User: What surface of the bacterial ribonuclease VapC does this nanobody cover?

Target: MIAIDTNVLVRFLTQDDPDQARAATNLMNGLGESDPGFVCREVVVELVWVLERAYGFGRSDVARALEGLLSAAEIVVEAADDVGRTAFRYREGGFGFADLMIAAAARRQDAVPLVTFDRKAARIPGVELLTH

Starting nanobody: QVQLQESGGGLVQPGGSLRLSCAASGFTFSDYPMYWVRQAPEKGLEWVSTINDDGSETYYKDSVKGRFTVSRDNAKNTLYLQMNSLKPEDAAQYYCARIDLGFGFGPGTIYRGQGTQVTVSS

The predicted pose of the binder on its target:
Amino acid sequence: MIAIDTNVLVRFLTQDDPDQARAATNLMNGLGESDPGFVCREVVVELVWVLERAYGFGRSDVARALEGLLSAAEIVVEAADDVGRTAFRYREGGFGFADLMIAAAARRQDAVPLVTFDRKAARIPGVELLTH
Amino acid sequence: QVQLQESGGGLVQPGGSLRLSCAASGFTFSDYPMYWVRQAPEKGLEWVSTINDDGSETYYKDSVKGRFTVSRDNAKNTLYLQMNSLKPEDAAQYYCARIDLGFGFGPGTIYRGQGTQVTVSS
Repeated sequence: MIAIDTNVLVRFLTQDDPDQARAATNLMNGLGESDPGFVCREVVVELVWVLERAYGFGRSDVARALEGLLSAAEIVVEAADDVGRTAFRYREGGFGFADLMIAAAARRQDAVPLVTFDRKAARIPGVELLTH
Repeated sequence: QVQLQESGGGLVQPGGSLRLSCAASGFTFSDYPMYWVRQAPEKGLEWVSTINDDGSETYYKDSVKGRFTVSRDNAKNTLYLQMNSLKPEDAAQYYCARIDLGFGFGPGTIYRGQGTQVTVSS
């Protein structure tokens, strides 16, 4: 099992650099259920940010790409159930993907409330605004 | 067969303006977000701007915000990029693109035309 970095996924999903996209596609085609690629939580969060900010994709397209990775037998996503629930809530709008993943991590650790200065993020269940 | 054809490039002095056009055919243009990407010599493709399917949302690379405006005319199947206050670093081959993100085990697909050259020189 190998780990897959953000830029490999970006080249594969967008195909925007012919040489790197070919290399990424060849790597992905070599994966299988018995020898999968691993995608960590940090890469998932970075991937969403890159697709939103560097490529300008909307929430629906980004969420669909994540759901595709989660459904692939050739890919193991760290904390896949948290990622799946987060993708669903992210598609609905109102919250950033990173904020939802941070809240999910806090809940999984039973480290609640998650404390923030971000008024919008504080509306996430289990998140509390730090007032001054 | 997705077909995209860019036009409107040319030579312009720093601070000048150009308007790029992209004619789309072979797909239902109004169903897709569209992209402008560019490629300078010896560099990879660089995202410039995105417009959603109905034109109600636009996004820009930070270095072009306030200078470039993306728009679309869905009745004419045409995408536009108005480029103002052009700088030497904006010189590139400009492509309009449709990007279908990959999902499942499939790779993504980028559709683009031949591009149009923008040259900025004094």

Advisor: It covers a patch of helices and loops. The binder's CDR3 loop lies across target Phe12 to Asp16 and reaches Met28, Phe57 and Asp61, while its framework and CDR2 touch Asp16, Ala54 and Gly56. Numbering is sequential along each chain, with no antibody scheme applied. All structures and outcomes here are computed, and none has been confirmed by experiment.

User: How does the binder fare with leucine 101 to proline plus glycine 104 to phenylalanine, both in CDR3?

Advisor: The pair is disfavored by the calculation. Binder Leu101 rests against target Leu13, Phe57 and Asp61, and Gly104 grazes target Gly68. The candidate cannot be placed reliably, and this result alone does not separate the substitutions.

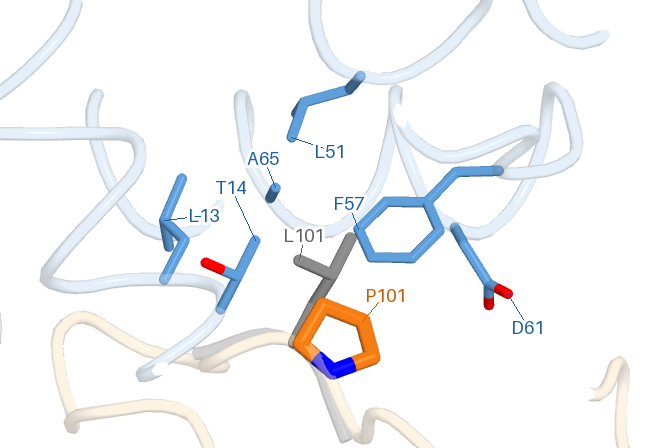
Leucine 101 to proline, with the old side chain gray, the new one orange, and target residues, including Leu13, Phe57 and Asp61, blue. Here and below, any dashes link polar atoms that lie close in one sampled model; the description keeps to bonds found in a majority of the models.

User: And leucine 101 to proline alone?

Advisor: Predicted affinity is about unchanged, so the starting design remains the incumbent. Proline keeps target Phe57 but gives up Leu13 and Asp61. Binder Phe103 picks up Asp61, while binder Ile99 leaves Phe57. This suggests that Phe104, alone or with the proline, caused the previous loss.

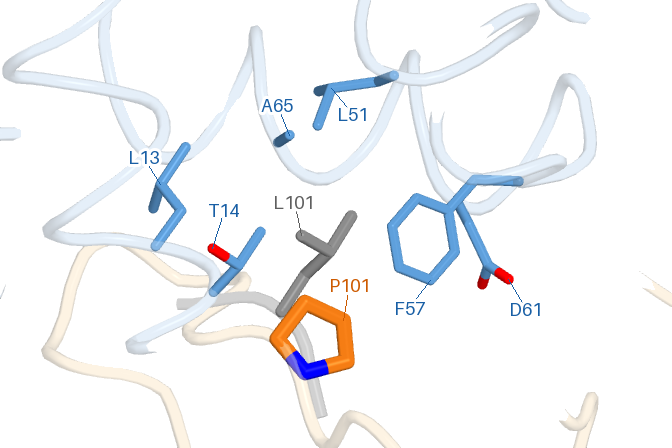
Leucine 101 to proline beside target Leu13, Phe57 and Asp61.

User: What about glycine 108 to arginine in CDR3?

Advisor: It is computed to be unfavorable. The glycine's backbone hydrogen-bonds to the backbone of target Phe12 and Leu13, and with arginine no dependable pose emerges. So close an approach probably leaves little room for a side chain.

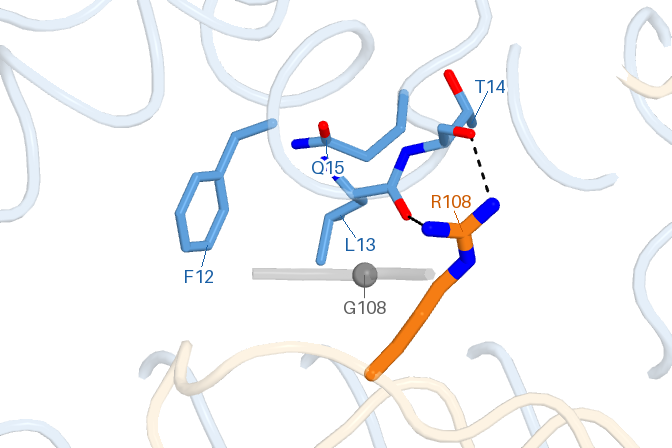
Glycine 108 to arginine near target Phe12 through Gln15.

User: Leucine 101 to tyrosine?

Advisor: Predicted affinity falls. Leucine's packing against target Leu13, Phe57 and Asp61 gives way to an uncertain placement. Since proline is tolerated, the large phenol ring may be too bulky here.

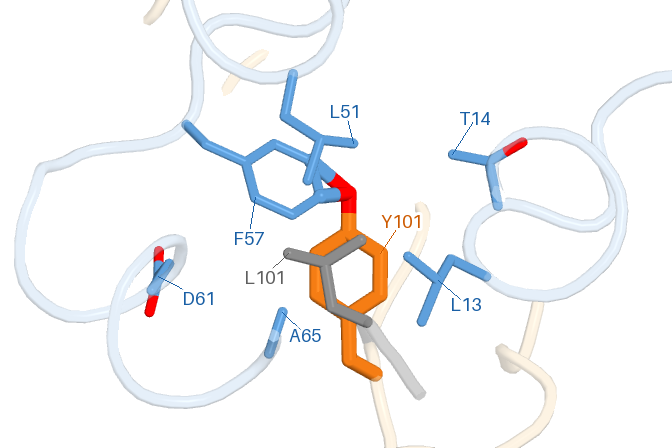
Leucine 101 to tyrosine with target Leu13, Phe57 and Asp61.

User: Leucine 101 to valine?

Advisor: The calculation rates it level with the incumbent, which stays. Valine retains target Leu13 and Phe57 but not Asp61, and binder Ile99 loses Phe57. A compact nonpolar side chain appears sufficient.

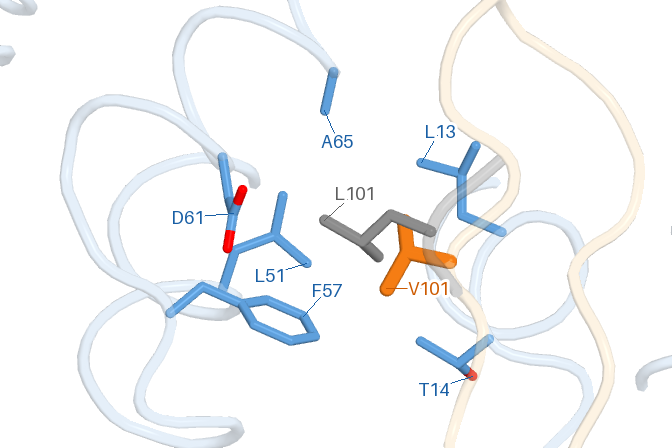
Leucine 101 to valine beside target Leu13, Phe57 and Asp61.

User: What does isoleucine 110 to phenylalanine do, toward the end of CDR3?

Advisor: It is favored by the calculation, and this candidate becomes the incumbent. Isoleucine touches target Asp16, whereas phenylalanine lies against Gln15 as well, and binder Leu101 gains target Ala65. The broad ring plausibly covers this target loop more fully.

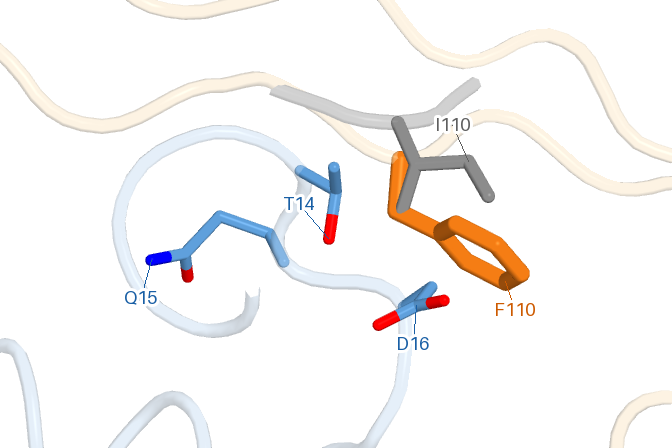
Isoleucine 110 to phenylalanine with target Thr14, Gln15 and Asp16.

User: Then phenylalanine 110 to lysine?

Advisor: Predicted affinity falls sharply. The ring on target Gln15 and Asp16 is gone, and no convincing complex forms. Although lysine could in principle pair with aspartate, nonpolar packing seems to matter more here.

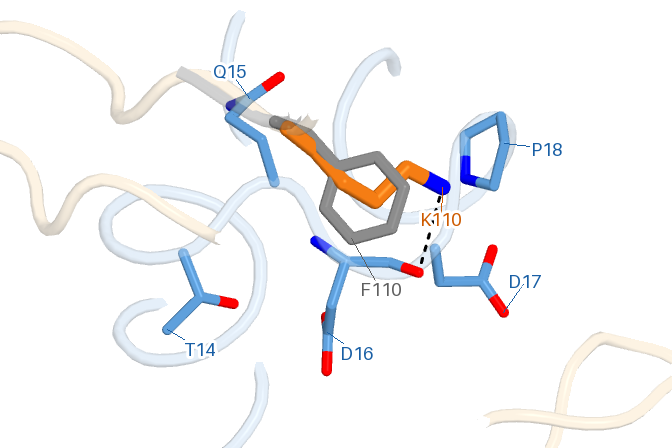
Phenylalanine 110 to lysine alongside target Thr14 through Pro18.

User: How about glycine 108 to asparagine with phenylalanine 110 to histidine?

Advisor: That candidate is far inferior by the score and has no reliable pose. Asparagine may crowd the backbone bonds to target Phe12 and Leu13, and histidine offers Gln15 and Asp16 a smaller, more polar ring. Either or both could be responsible.

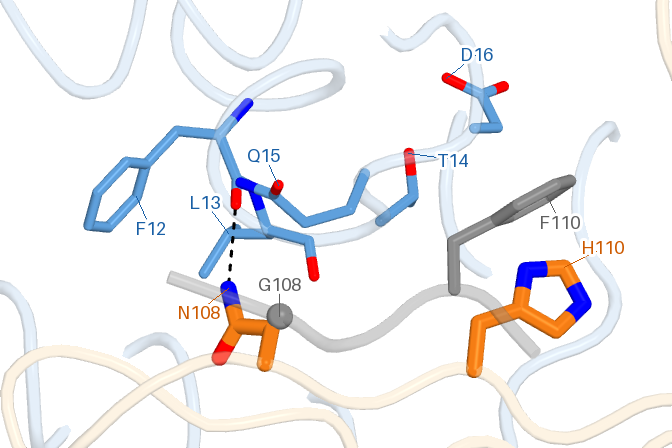
Glycine 108 to asparagine and phenylalanine 110 to histidine, with target Phe12 through Asp16.

User: Isoleucine 99 to lysine, early in CDR3?

Advisor: It is strongly disfavored by the calculation. In the incumbent, Ile99 nestles against target Thr14, Tyr55 and Phe57, while the lysine candidate's placement is unresolved. Burying a charge beside those rings is probably costly.

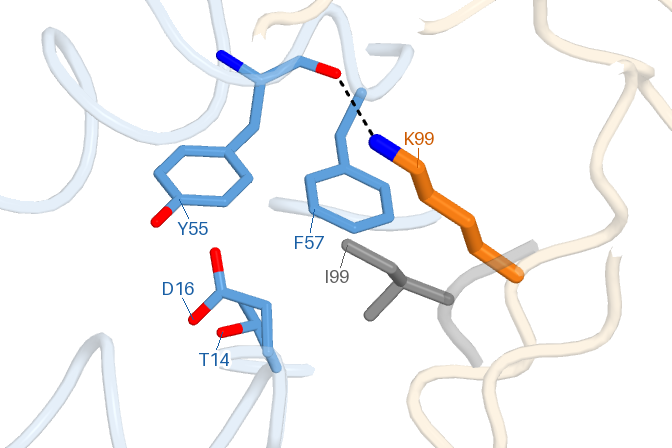
Isoleucine 99 to lysine among target Thr14, Tyr55 and Phe57.

User: Threonine 109 to tyrosine, also in CDR3?

Advisor: It is computed to be neutral and is not kept. Both residues only brush target Thr14 and Gln15, so the larger side chain apparently finds nothing more to grip.

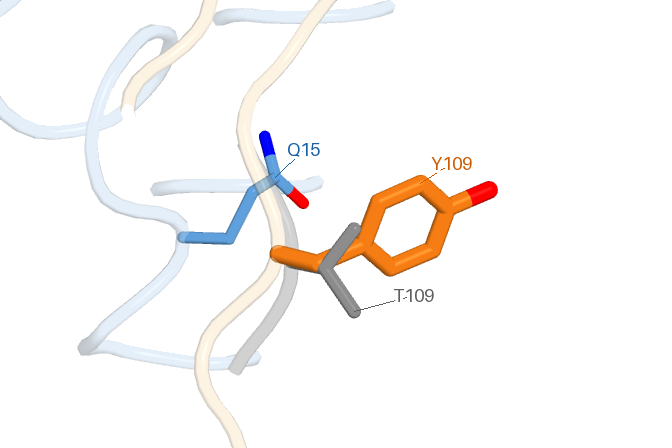
Threonine 109 to tyrosine near target Gln15.

User: What happens with tyrosine 59 to proline in CDR2?

Advisor: Predicted affinity holds about steady, and the incumbent stays. There, Tyr59 leans on target Arg53. Proline meets target Gly56 instead, while the binder's framework Trp47 takes up Arg53, which may compensate.

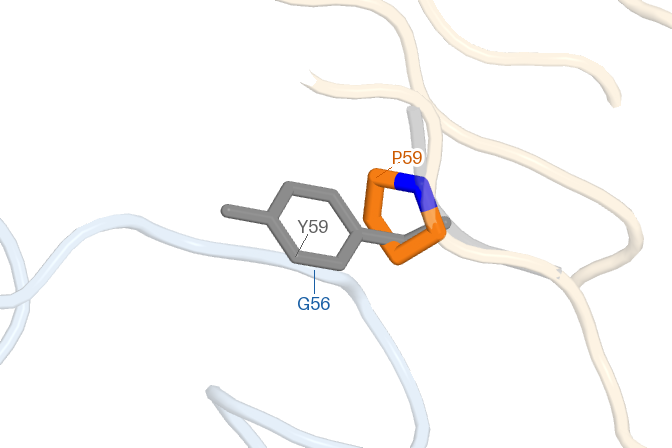
Tyrosine 59 to proline near target Gly56, with the old binder overlaid on the new pose.

User: Proline 107 to aspartate in CDR3?

Advisor: It is inferior by the score. Aspartate keeps proline's contacts with target Phe12 and Gln15 and adds hydrogen bonds to Gln15 and Thr25, but binder Phe105 loses target Ala72 and Ile75. The new bonds apparently do not repay the lost nonpolar packing, and proline's rigidity may help shape the loop.

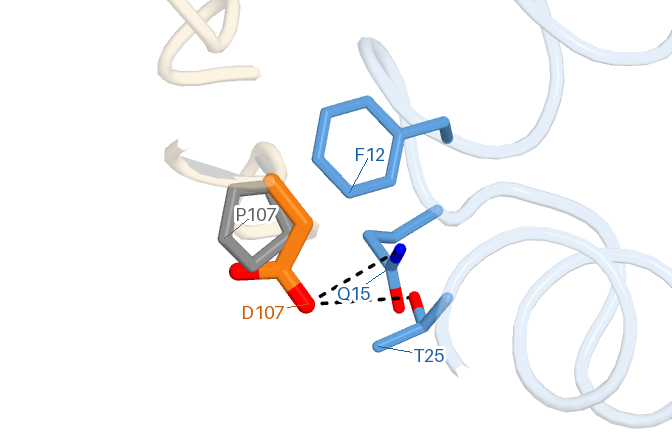
Proline 107 to aspartate with target Phe12, Gln15 and Thr25.

User: Isoleucine 99 to histidine together with leucine 101 to phenylalanine?

Advisor: The pair is computed to be highly unfavorable, with no trustworthy pose. In the incumbent, Ile99 contacts target Thr14, Tyr55 and Phe57, and Leu101 contacts target Leu13, Leu51, Phe57, Asp61 and Ala65. Rings may fit poorly where these aliphatic side chains sit, though neither substitution is isolated.

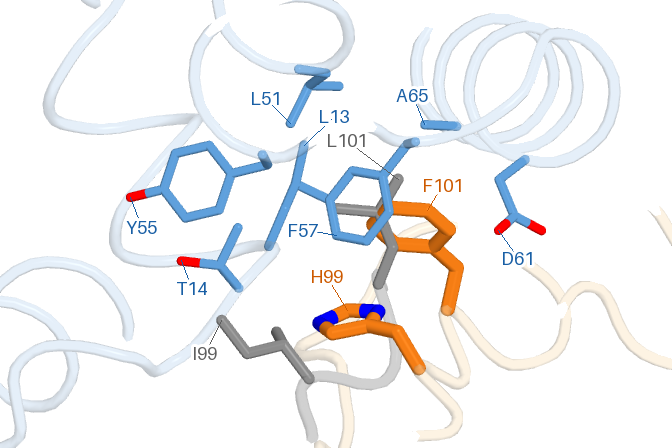
Isoleucine 99 to histidine and leucine 101 to phenylalanine, with target Leu13, Thr14, Tyr55 and Phe57.

User: Tyrosine 59 to phenylalanine in CDR2, plus glycine 102 to methionine in CDR3?

Advisor: The candidate is roughly equal by the score and is not carried forward. Binder residue 59 shifts from target Arg53 to Gly56. Met102 loses glycine's backbone hydrogen bond to target Leu13 and finds no lasting contact. Binder Leu101 loses target Leu51 and Ala65, while binder Phe105 trades target Glu74 for Leu9, Phe12 and Leu13. The gains and losses may cancel.

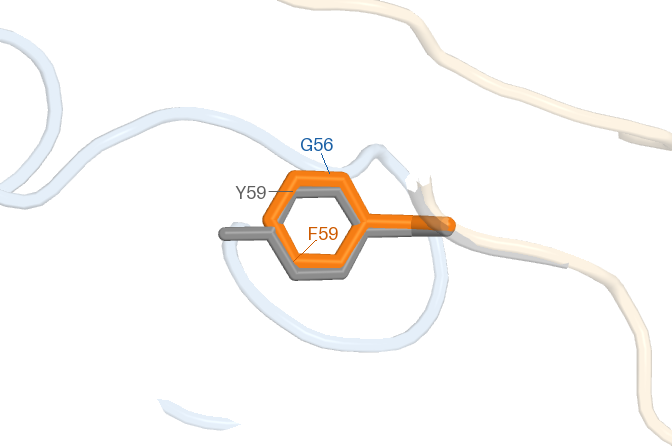
Tyrosine 59 to phenylalanine near target Gly56, with the old binder overlaid on the new pose.

User: Glycine 108 to glutamate?

Advisor: Predicted affinity falls steeply. Where glycine bonds to the backbone of target Phe12 and Leu13, glutamate leaves the complex poorly defined. With arginine also disfavored, space or backbone geometry is a likelier cause than the sign of the charge.

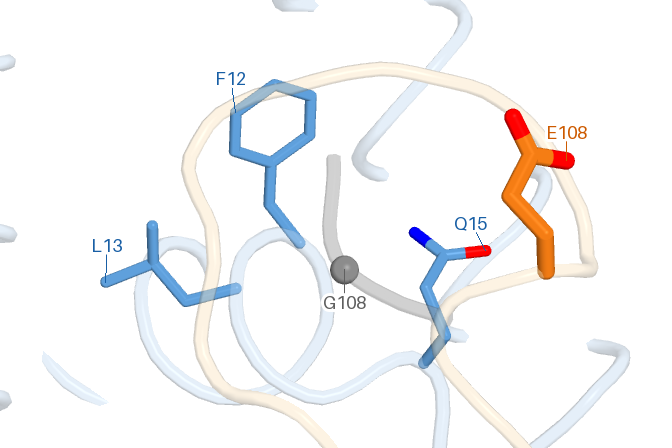
Glycine 108 to glutamate near target Phe12, Leu13 and Gln15, with the candidate overlaid on the earlier design's pose.

User: Threonine 50 to valine in CDR2, plus phenylalanine 105 to methionine in CDR3?

Advisor: This candidate is far superior by the score and becomes the incumbent. Valine keeps target Tyr55 but gives up threonine's packing on Ala54 and its hydrogen bond to that residue's backbone. Methionine retains target Met28, Ala72, Glu74 and Ile75 and adds Leu31, while binder Phe103 gains target Gly68. A flexible chain may fill this largely nonpolar patch better than a ring, but the credit cannot be divided between the substitutions.

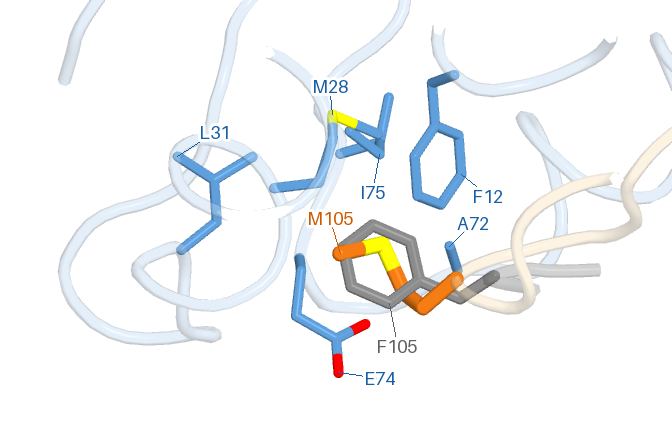
Phenylalanine 105 to methionine among target Met28, Leu31, Ala72, Glu74 and Ile75.

User: Glycine 104 to leucine?

Advisor: It is heavily disfavored by the calculation. Glycine skims target Phe12, Gly68 and Leu69, and leucine skims Gly68 and Ser71, so the contacts do not explain the drop. The loop may need glycine's backbone freedom, which would also fit the earlier candidate carrying Phe104.

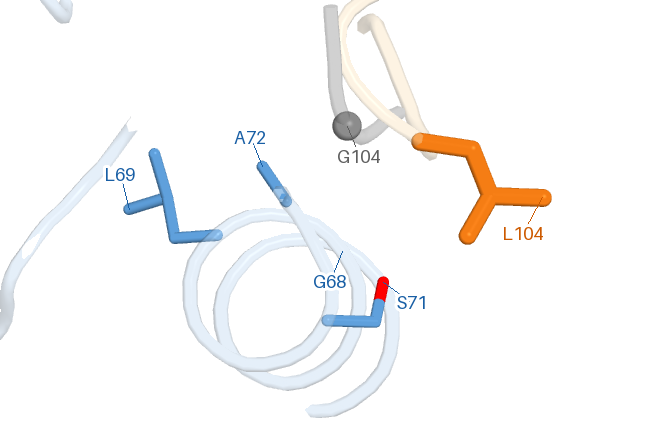
Glycine 104 to leucine beside target Gly68, Leu69, Ser71 and Ala72.

User: Which design comes out best overall?

Advisor: The one combining threonine 50 to valine, phenylalanine 105 to methionine and isoleucine 110 to phenylalanine. Its predicted affinity is far above that of the start, and its interface is modelled with confidence.

Final nanobody: QVQLQESGGGLVQPGGSLRLSCAASGFTFSDYPMYWVRQAPEKGLEWVSVINDDGSETYYKDSVKGRFTVSRDNAKNTLYLQMNSLKPEDAAQYYCARIDLGFGMGPGTFYRGQGTQVTVSS

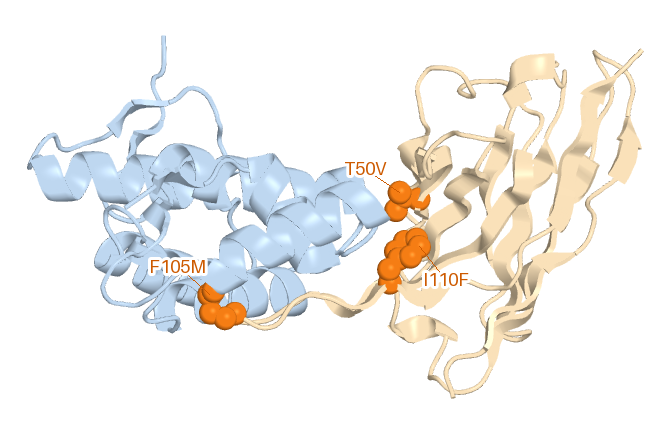
The whole final complex, with the target pale blue, the binder pale orange and the side chains that differ from the start as orange spheres.

User: What does this target want from a binder?

Advisor: The predictions favor a largely nonpolar CDR3 that lies close to the target's backbone. Binder Ile99 and a modest aliphatic residue at 101 cover the area around target Leu13, Tyr55 and Phe57. Binder Pro107 sits on target Phe12 and Gln15, and phenylalanine at 110 covers Gln15 and Asp16. Binder Met105, reaching target Met28, Leu31 and Ile75, is favored in combination with Val50 against target Tyr55. Binder Pro33, Tyr35 and Phe103 also make contacts, but their alternatives are untested.

The predictions also favor keeping the binder's glycines at 104 and 108, the latter still bonded to the backbone of target Phe12, whereas positions 59, 102 and 109 tolerate the substitutions tried without gain. They argue against lysine at 99 or 110, an aromatic ring at 101, and aspartate at 107, even though it adds hydrogen bonds.